# Fitting a nanobody to a Clostridium transcription factor

The site on this target, a putative phage-related transcriptional factor from Clostridium, poses a mixed chemical problem. Hydrophobic side chains lie among charged residues and exposed backbone groups, so a binder must cover an oily surface while accommodating its polar neighbours.

Target sequence: MIKIYISDLLGKYKKNQAWLAQETGIRPASISNFYYEKVKRIELDQLEAIYKAFKQLDKNIKFTDIINIVDNEEKAKD

Starting nanobody: EVQLVESGGGLVQPGGSLTLSCAASGSSSSIYLAAWYRQAPGKKRELVAGISGYVETNYMDSVKGRFTISRDNAKNSVYLQMNSLRAEDTAVYYCAALLADRRSRRIDFLYWGQGTLVTVSS

Here is the predicted structure of the unmutated complex.
Amino acid sequence: MIKIYISDLLGKYKKNQAWLAQETGIRPASISNFYYEKVKRIELDQLEAIYKAFKQLDKNIKFTDIINIVDNEEKAKD
Amino acid sequence: EVQLVESGGGLVQPGGSLTLSCAASGSSSSIYLAAWYRQAPGKKRELVAGISGYVETNYMDSVKGRFTISRDNAKNSVYLQMNSLRAEDTAVYYCAALLADRRSRRIDFLYWGQGTLVTVSS
């Protein structure tokens, strides 16, 4: 399964969807789809922009902190 | 249509080594993010190792220092080098990957291979 951790990361760094939209230039509706894990199509340019935004907050951020393959579709970060 | 094909499994003695390969077929997609899973009979499938498009790796604790995941983008392949094998490593190993379309730069679905059996026995 694919897991998207954007809601967890925003909470961790005390940021919101508006901040992420501003920092990435991604439309707010698309950010909301990432936040609620409703994304049906994922573009690499969008993922790179999100990665760079969180990298500005924490240089130790890894790409797999944002999106990863997981063994349990129902759970985040198991 | 794209397929993931694992190879390299087999029978090996404890302490031995194997290299597993996972190749994505087709020229239109490239491996972006990949992982190896394994499932022993009667057990849940578990993540063994993963590798990202930025060559970041992760490993389950029991294989750290013994297994190495790597990739070769020219061959559109991911490898799992397994050293110092133990009886508990016996399982069917599965490759899973997020594939990206080379033209659209969009990630399609998660793909799974058919599995390759690794048996570690005297």
């Amino acid at each position: 399964m694919i897991k998207i951790y954007i809601s967890d990361l925003l909470g961790k760094y005390k940021k919101n969807q508006a901040w992420l939209a501003q920092e990435t230039g991604i439309r707010p509706a698309s950010i909301s789809n990432f936040y609620y894990e409703k994304v049906k199509r994922i573009e690499l340019d969008q993922l790179e922009a999100i990665y760079k935004a969180f990298k500005q907050l924490d240089k130790n951020i890894k790409f797999t902190d944002i999106i990863n393959i997981v063994d349990n579709e129902e759970k985040a970060k198991d | 249509e794209v397929q993931l094909v694992e190879s390299g499994g087999g029978l090996v003695q404890p302490g031995g080594s194997l290299t597993l390969s996972c190749a994505a077929s087709g020229s239109s997609s490239s491996i972006y993010l990949a992982a190896w899973y394994r499932q022993a009979p009667g057990k849940k499938r578990e993540l063994v190792a993963g590798i990202s498009g930025y060559v970041e790796t992760n490993y389950m604790d029991s294989v750290k220092g013994r297994f190495t995941i790597s990739r070769d983008n020219a061959k559109n392949s991911v490898y799992l080098q397994m050293n110092s094998l133990r009886a508990e490593d016996t399982a069917v190993y599965y490759c899973a990957a997020l594939l990206a379309d080379r033209r659209s730069r969009r990630i399609d679905f998660l793909y799974w291979g058919q599995g390759t059996l690794v048996t570690v026995s005297s």

Every structure and outcome here is a computational prediction, untested by experiment. Residues are numbered sequentially along each chain, not by an antibody scheme.

Initially, the binder's CDR1 lies against target Leu44, Phe63, Asn68 and Ile69, and CDR2 meets target Tyr51, Lys62 and Phe63. CDR3 follows the target from Arg41 to Asp45 and also reaches its N-terminus. Each variant is made from, and compared with, the baseline, meaning the best design so far.

## CDR3 and CDR1 along the target's strands

With R106I in CDR3, predicted binding is stronger. Binder Arg106 rests against target Arg41, bringing like charges together. Isoleucine keeps the contact without the charge, so relief of repulsion is the likely benefit, even though binder Ile107 loses touch with target Leu44. R106I joins the baseline.

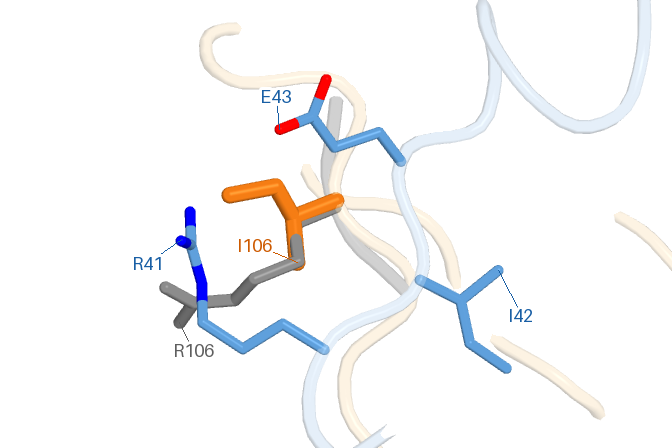
R106I beside target Arg41, Ile42 and Glu43, with the old side chain gray, the new one orange and target residues blue. In every panel, a dashed line is a polar contact in that particular model; the text goes by what most predictions agree on, which may be fewer bonds.

L110R, further along CDR3, is predicted to be deleterious. Binder Leu110 sits against target Met1, Ile2 and Ile69. The arginine variant cannot be placed reliably, so its contacts are unknown, but a long, charged side chain plausibly suits this hydrophobic patch poorly. Leucine stays.

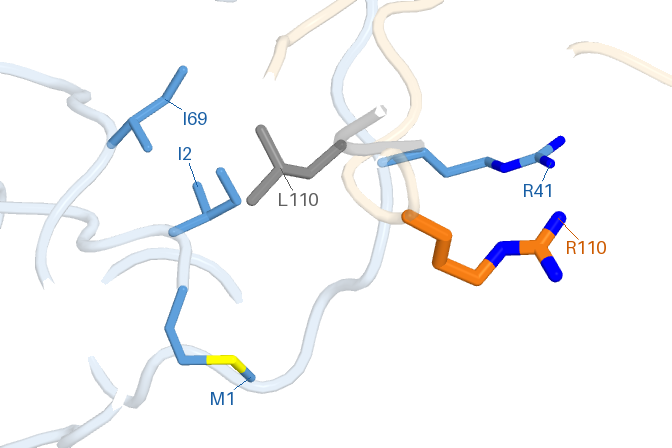
L110R with target Met1, Ile2, Arg41 and Ile69.

In CDR1, L33N leaves predicted binding essentially unchanged. Leucine touches target Asn68 and Ile69, whereas asparagine touches Phe63 and Ile69. That a polar residue of similar size serves about as well suggests little dependence on hydrophobicity here. The baseline keeps Leu33.

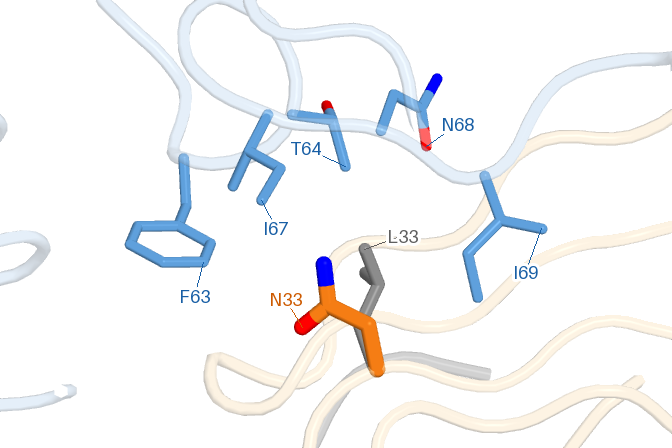
L33N near target Phe63, Asn68 and Ile69.

## CDR2 around target Phe63 and Tyr51

The CDR2 variant G53P is predicted to bind better. Glycine has no lasting contact with the target, while the proline ring lies against target Phe63. Proline also restricts the backbone, so it may both add nonpolar contact and steady the loop. G53P is carried forward alongside R106I.

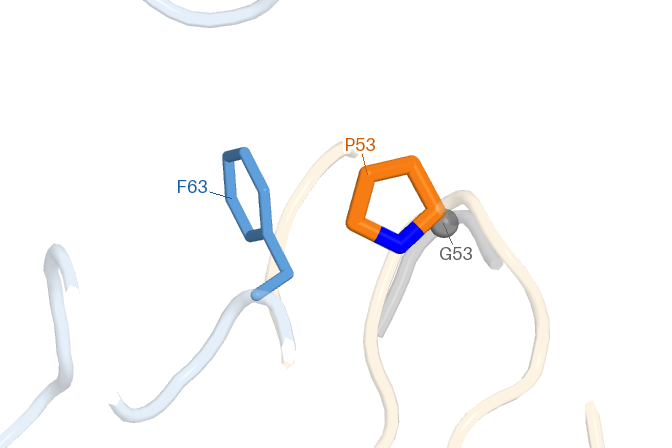
G53P next to target Phe63.

E56G reduces predicted binding. Binder Glu56 leans on target Lys62 and hydrogen-bonds to target Tyr51 and the backbone of Phe63. Glycine keeps none of this, and binder Pro53 and Tyr54 lose their respective contacts with target Phe63 and Tyr51. New packing by CDR1 and CDR3 apparently cannot compensate, and Glu56 is retained.

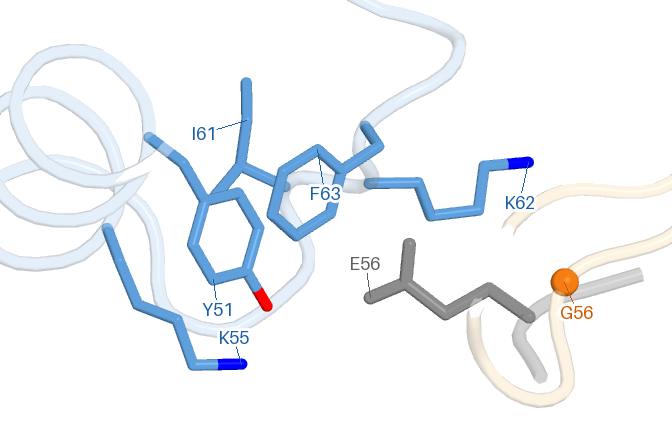
E56G among target Tyr51, Lys62 and Phe63.

Y54R in CDR2 and A96S at the base of CDR3 are together predicted to be neutral. Binder Tyr54 contacts target Tyr51 and Phe63; arginine keeps Tyr51 and forms a salt bridge with target Glu48. Serine only grazes target Ile69, which alanine packs against. Meanwhile, binder Arg105 loses its own salt bridge to Glu48, and binder Glu56 its bond to Tyr51. Gains and losses may cancel, and neither substitution is kept.

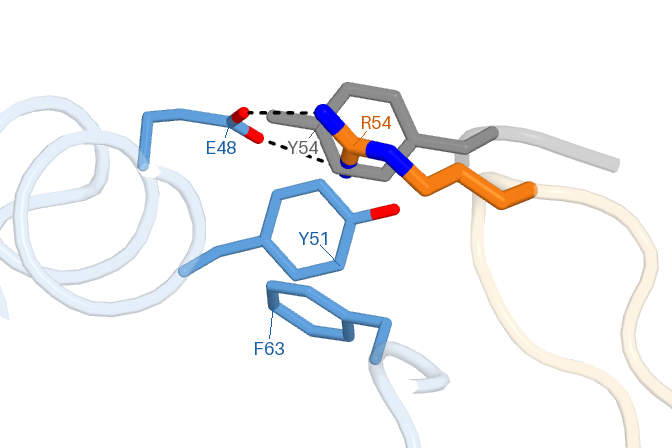
Y54R with target Glu48, Tyr51 and Phe63.

## The CDR3 backbone beside target Ile42

A variant combining I106P and I107L is expected to be a weaker binder. Proline preserves the contact with target Arg41. Leucine packs against target Ile2, Ile4 and Ile42, but lacks the backbone hydrogen bond that binder Ile107 makes to Ile42. Binder Arg105 also loses its backbone bond to target Leu44 and its salt bridge to target Asp45. Backbone pairing may matter more than the added packing, although neither substitution can be blamed alone. Both are dropped.

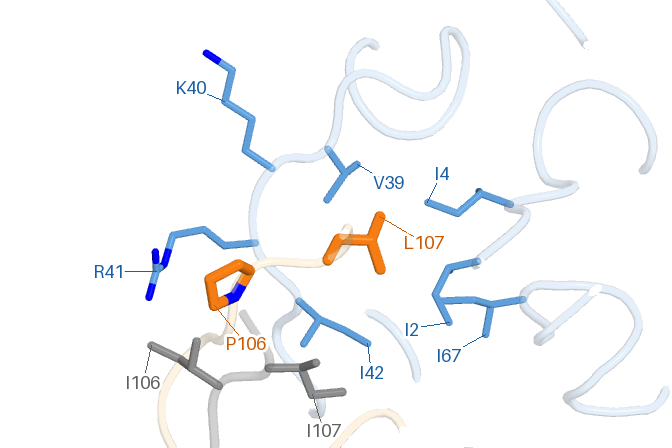
I106P and I107L near target Ile2, Ile4, Arg41 and Ile42, with the old binder laid onto the new pose.

## The Phe63 patch and the target's N-terminus

Predicted binding is weaker with S52P in CDR2. Serine and proline both touch target Phe63, but in the variant binder Glu56 no longer hydrogen-bonds to target Tyr51 or the Phe63 backbone. A constrained backbone at this position may shift the rest of the loop. Ser52 remains.

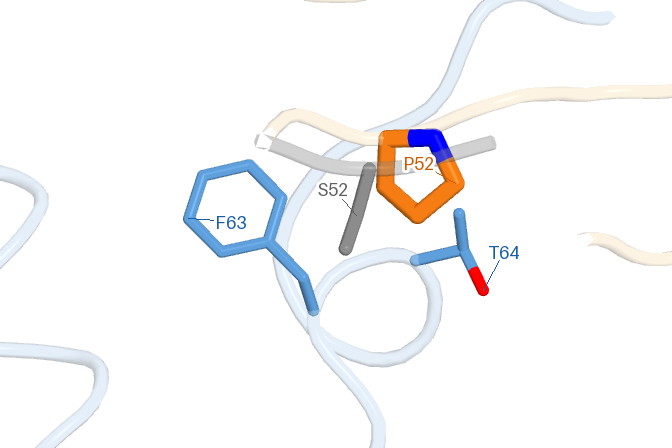
S52P beside target Phe63 and Thr64.

Pairing Y54T with L110T makes little difference to predicted binding. Binder Thr54 gives up tyrosine's contacts with target Tyr51 and Phe63. Binder Thr110 loses target Ile2 but still touches Met1 and Ile69, and adds a hydrogen bond to the Met1 backbone. That bond, with new packing of binder Leu98 against target Ile67 and Ile69, may offset the losses. The baseline is unaltered.

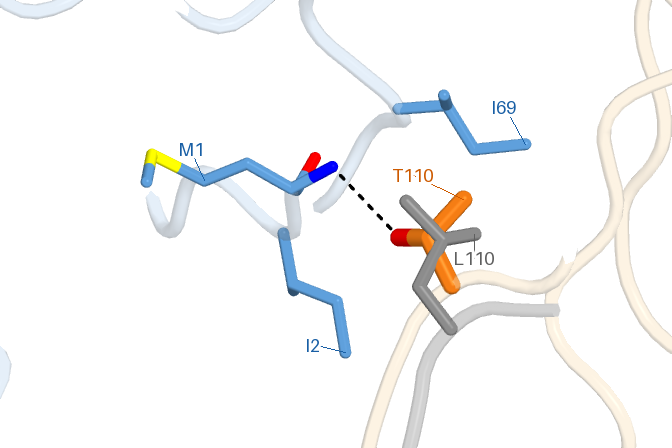
L110T with target Met1, Ile2 and Ile69.

The E56M variant is predicted to bind worse. Methionine is long enough to keep the contact with target Lys62, but does not reproduce glutamate's hydrogen bonds to target Tyr51 and the Phe63 backbone. Taken with the glycine result, this suggests that binder position 56 needs a polar tip as well as reach. Methionine is not adopted.

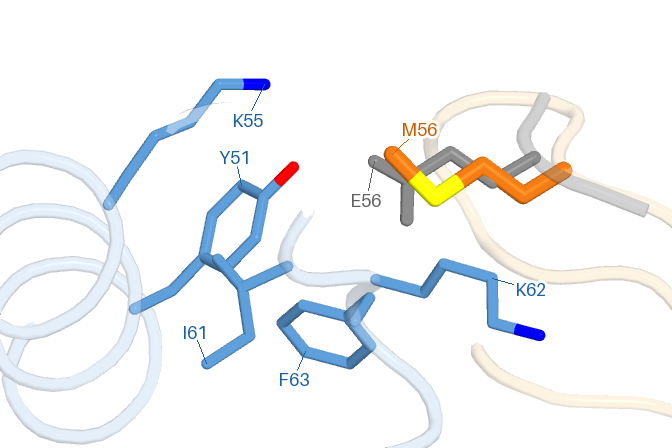
E56M among target Tyr51, Lys62 and Phe63.

P53W weakens predicted binding. Binder Pro53 rests on target Phe63, whereas tryptophan, despite its large aromatic surface, finds no stable contact. As with glycine, the missing contact suggests that proline's compact ring or fixed backbone is what fits here. Proline stays.

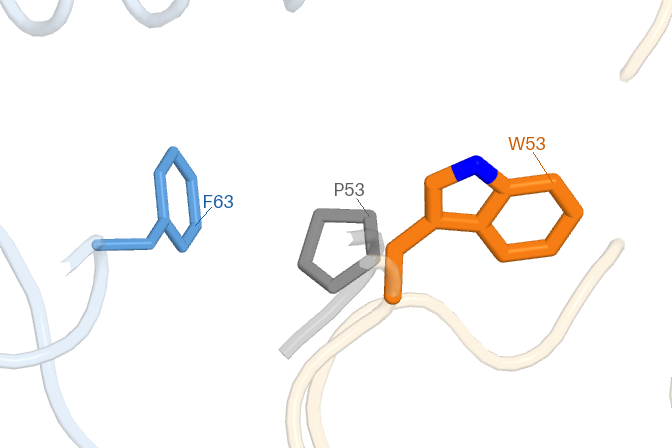
P53W next to target Phe63.

In CDR3, L110W is predicted to be deleterious. Tryptophan retains leucine's contacts with target Met1 and Ile2 but loses Ile69, and binder Asp108 parts from target Arg41. The rigid ring system is probably too bulky to settle where leucine or threonine can, so hydrophobicity alone seems insufficient. Leu110 is kept.

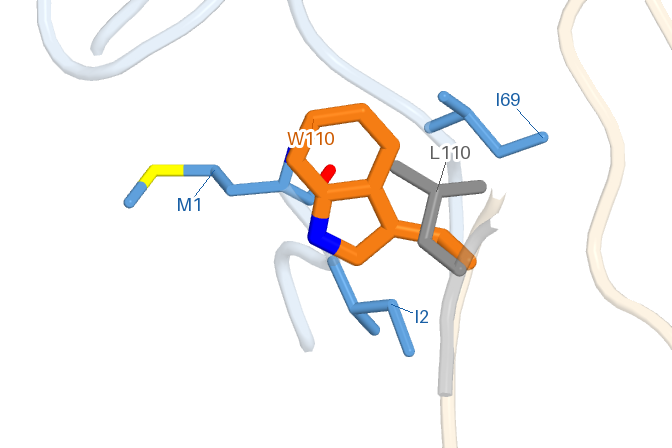
L110W with target Met1, Ile2 and Ile69.

The CDR1 substitution L33I is predicted to be neutral. Isoleucine keeps target Ile69 and trades Asn68 for Phe63 and Ile67. These more hydrophobic partners bring no evident advantage, consistent with the tolerance of asparagine at this position. Leu33 again remains.

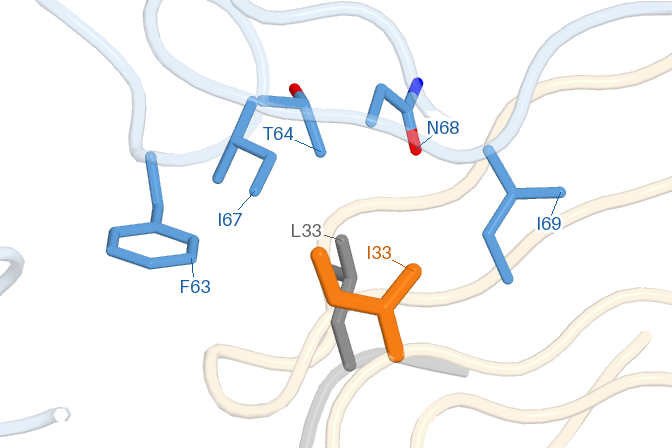
L33I near target Phe63, Ile67, Asn68 and Ile69.

## CDR2 and CDR3 across the site

With S52I in CDR2 and A100I in CDR3, predicted binding is much weaker. Binder Ile100 packs against target Leu44, which alanine scarcely reaches, while Ile52 contacts target Thr64 in place of serine's partner, Phe63. Binder Tyr32 and Pro53 also lose Phe63. Disturbed packing around that ring may outweigh the gains, which include a salt bridge from binder Glu56 to target Lys62. The effects of the substitutions cannot be separated, and both are discarded.

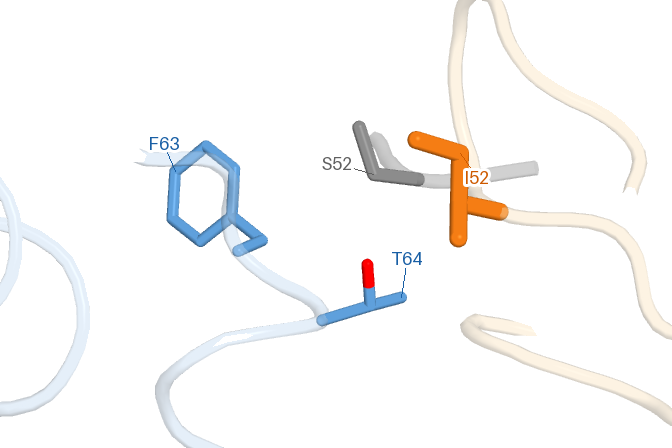
S52I beside target Phe63 and Thr64.

With E56Q and A100L together, predicted binding is greatly improved. Binder Gln56 gives up glutamate's bond to target Tyr51, but keeps the Lys62 contact, packs against Phe63 and hydrogen-bonds to the backbone of Thr64 as well as Phe63. Its amide can both donate and accept hydrogen bonds, which may suit this exposed backbone. Binder Leu100 fills out alanine's marginal contact with target Leu44, and CDR1 gains contacts with target Leu47, Ile67 and Ile69, although binder Tyr37 loses its bond to the Ile69 backbone. Either substitution or both could be responsible, and both enter the baseline.

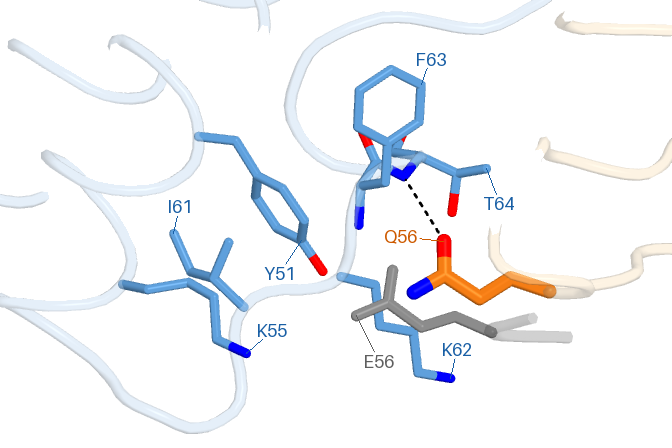
E56Q among target Tyr51, Lys62, Phe63 and Thr64.

The variant carrying Q56V and F109Q is expected to be a far weaker binder. In the baseline, binder Phe109 nestles among target Ile2, Ile4, Ile67 and the stretch from Val39 to Ile42, and its backbone bonds to that of Lys40. The variant has no dependable modelled pose, so its contacts are unknown. Glutamine would probably fill this largely hydrophobic pocket poorly, and valine cannot make the side-chain hydrogen bonds of binder Gln56. Either loss could dominate, and neither substitution is kept.

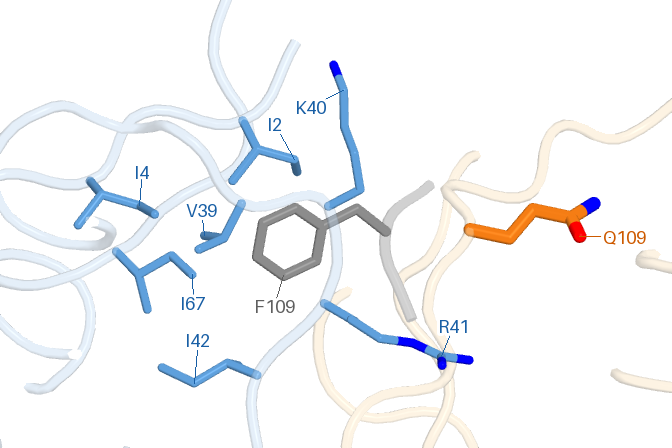
F109Q among target Ile2, Ile4, Val39, Ile42 and Ile67, with the variant laid onto the earlier design's pose.

## The whole interface

The best design overall carries G53P, E56Q, A100L and R106I, and its predicted binding is far stronger than that of the starting nanobody.

Final sequence: EVQLVESGGGLVQPGGSLTLSCAASGSSSSIYLAAWYRQAPGKKRELVAGISPYVQTNYMDSVKGRFTISRDNAKNSVYLQMNSLRAEDTAVYYCAALLLDRRSRIIDFLYWGQGTLVTVSS

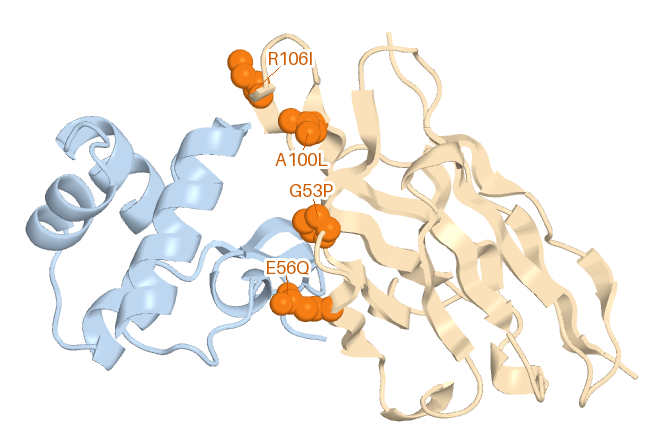
The final complex, with the target pale blue, the binder pale orange and side chains that differ from the start as orange spheres.

The predictions favor a binder that combines well-sized nonpolar side chains with hydrogen bonds to the target's backbone. In CDR2, that means proline at 53 against target Phe63 and a long, polar side chain at 56. The best combination pairs Gln56 with Leu100, which covers target Leu44.

In CDR3, they favor uncharged isoleucine at 106 beside target Arg41, with binder Arg105 and Ile107 paired to the backbone of target Leu44 and Ile42. Binder Phe109 occupies the hydrophobic pocket, though it is replaced only as part of a pair, and medium-sized Leu110 spans target Met1, Ile2 and Ile69. Binder position 33 appears tolerant, as does 54 within the paired substitutions tried.

The predictions argue against a positive charge at binder position 106 or 110, tryptophan at 53 or 110, proline at 52, and side chains at 56 that lack a polar tip. Added hydrophobic contact is not expected to help when it costs the binder its backbone hydrogen bonds or its fit around target Phe63.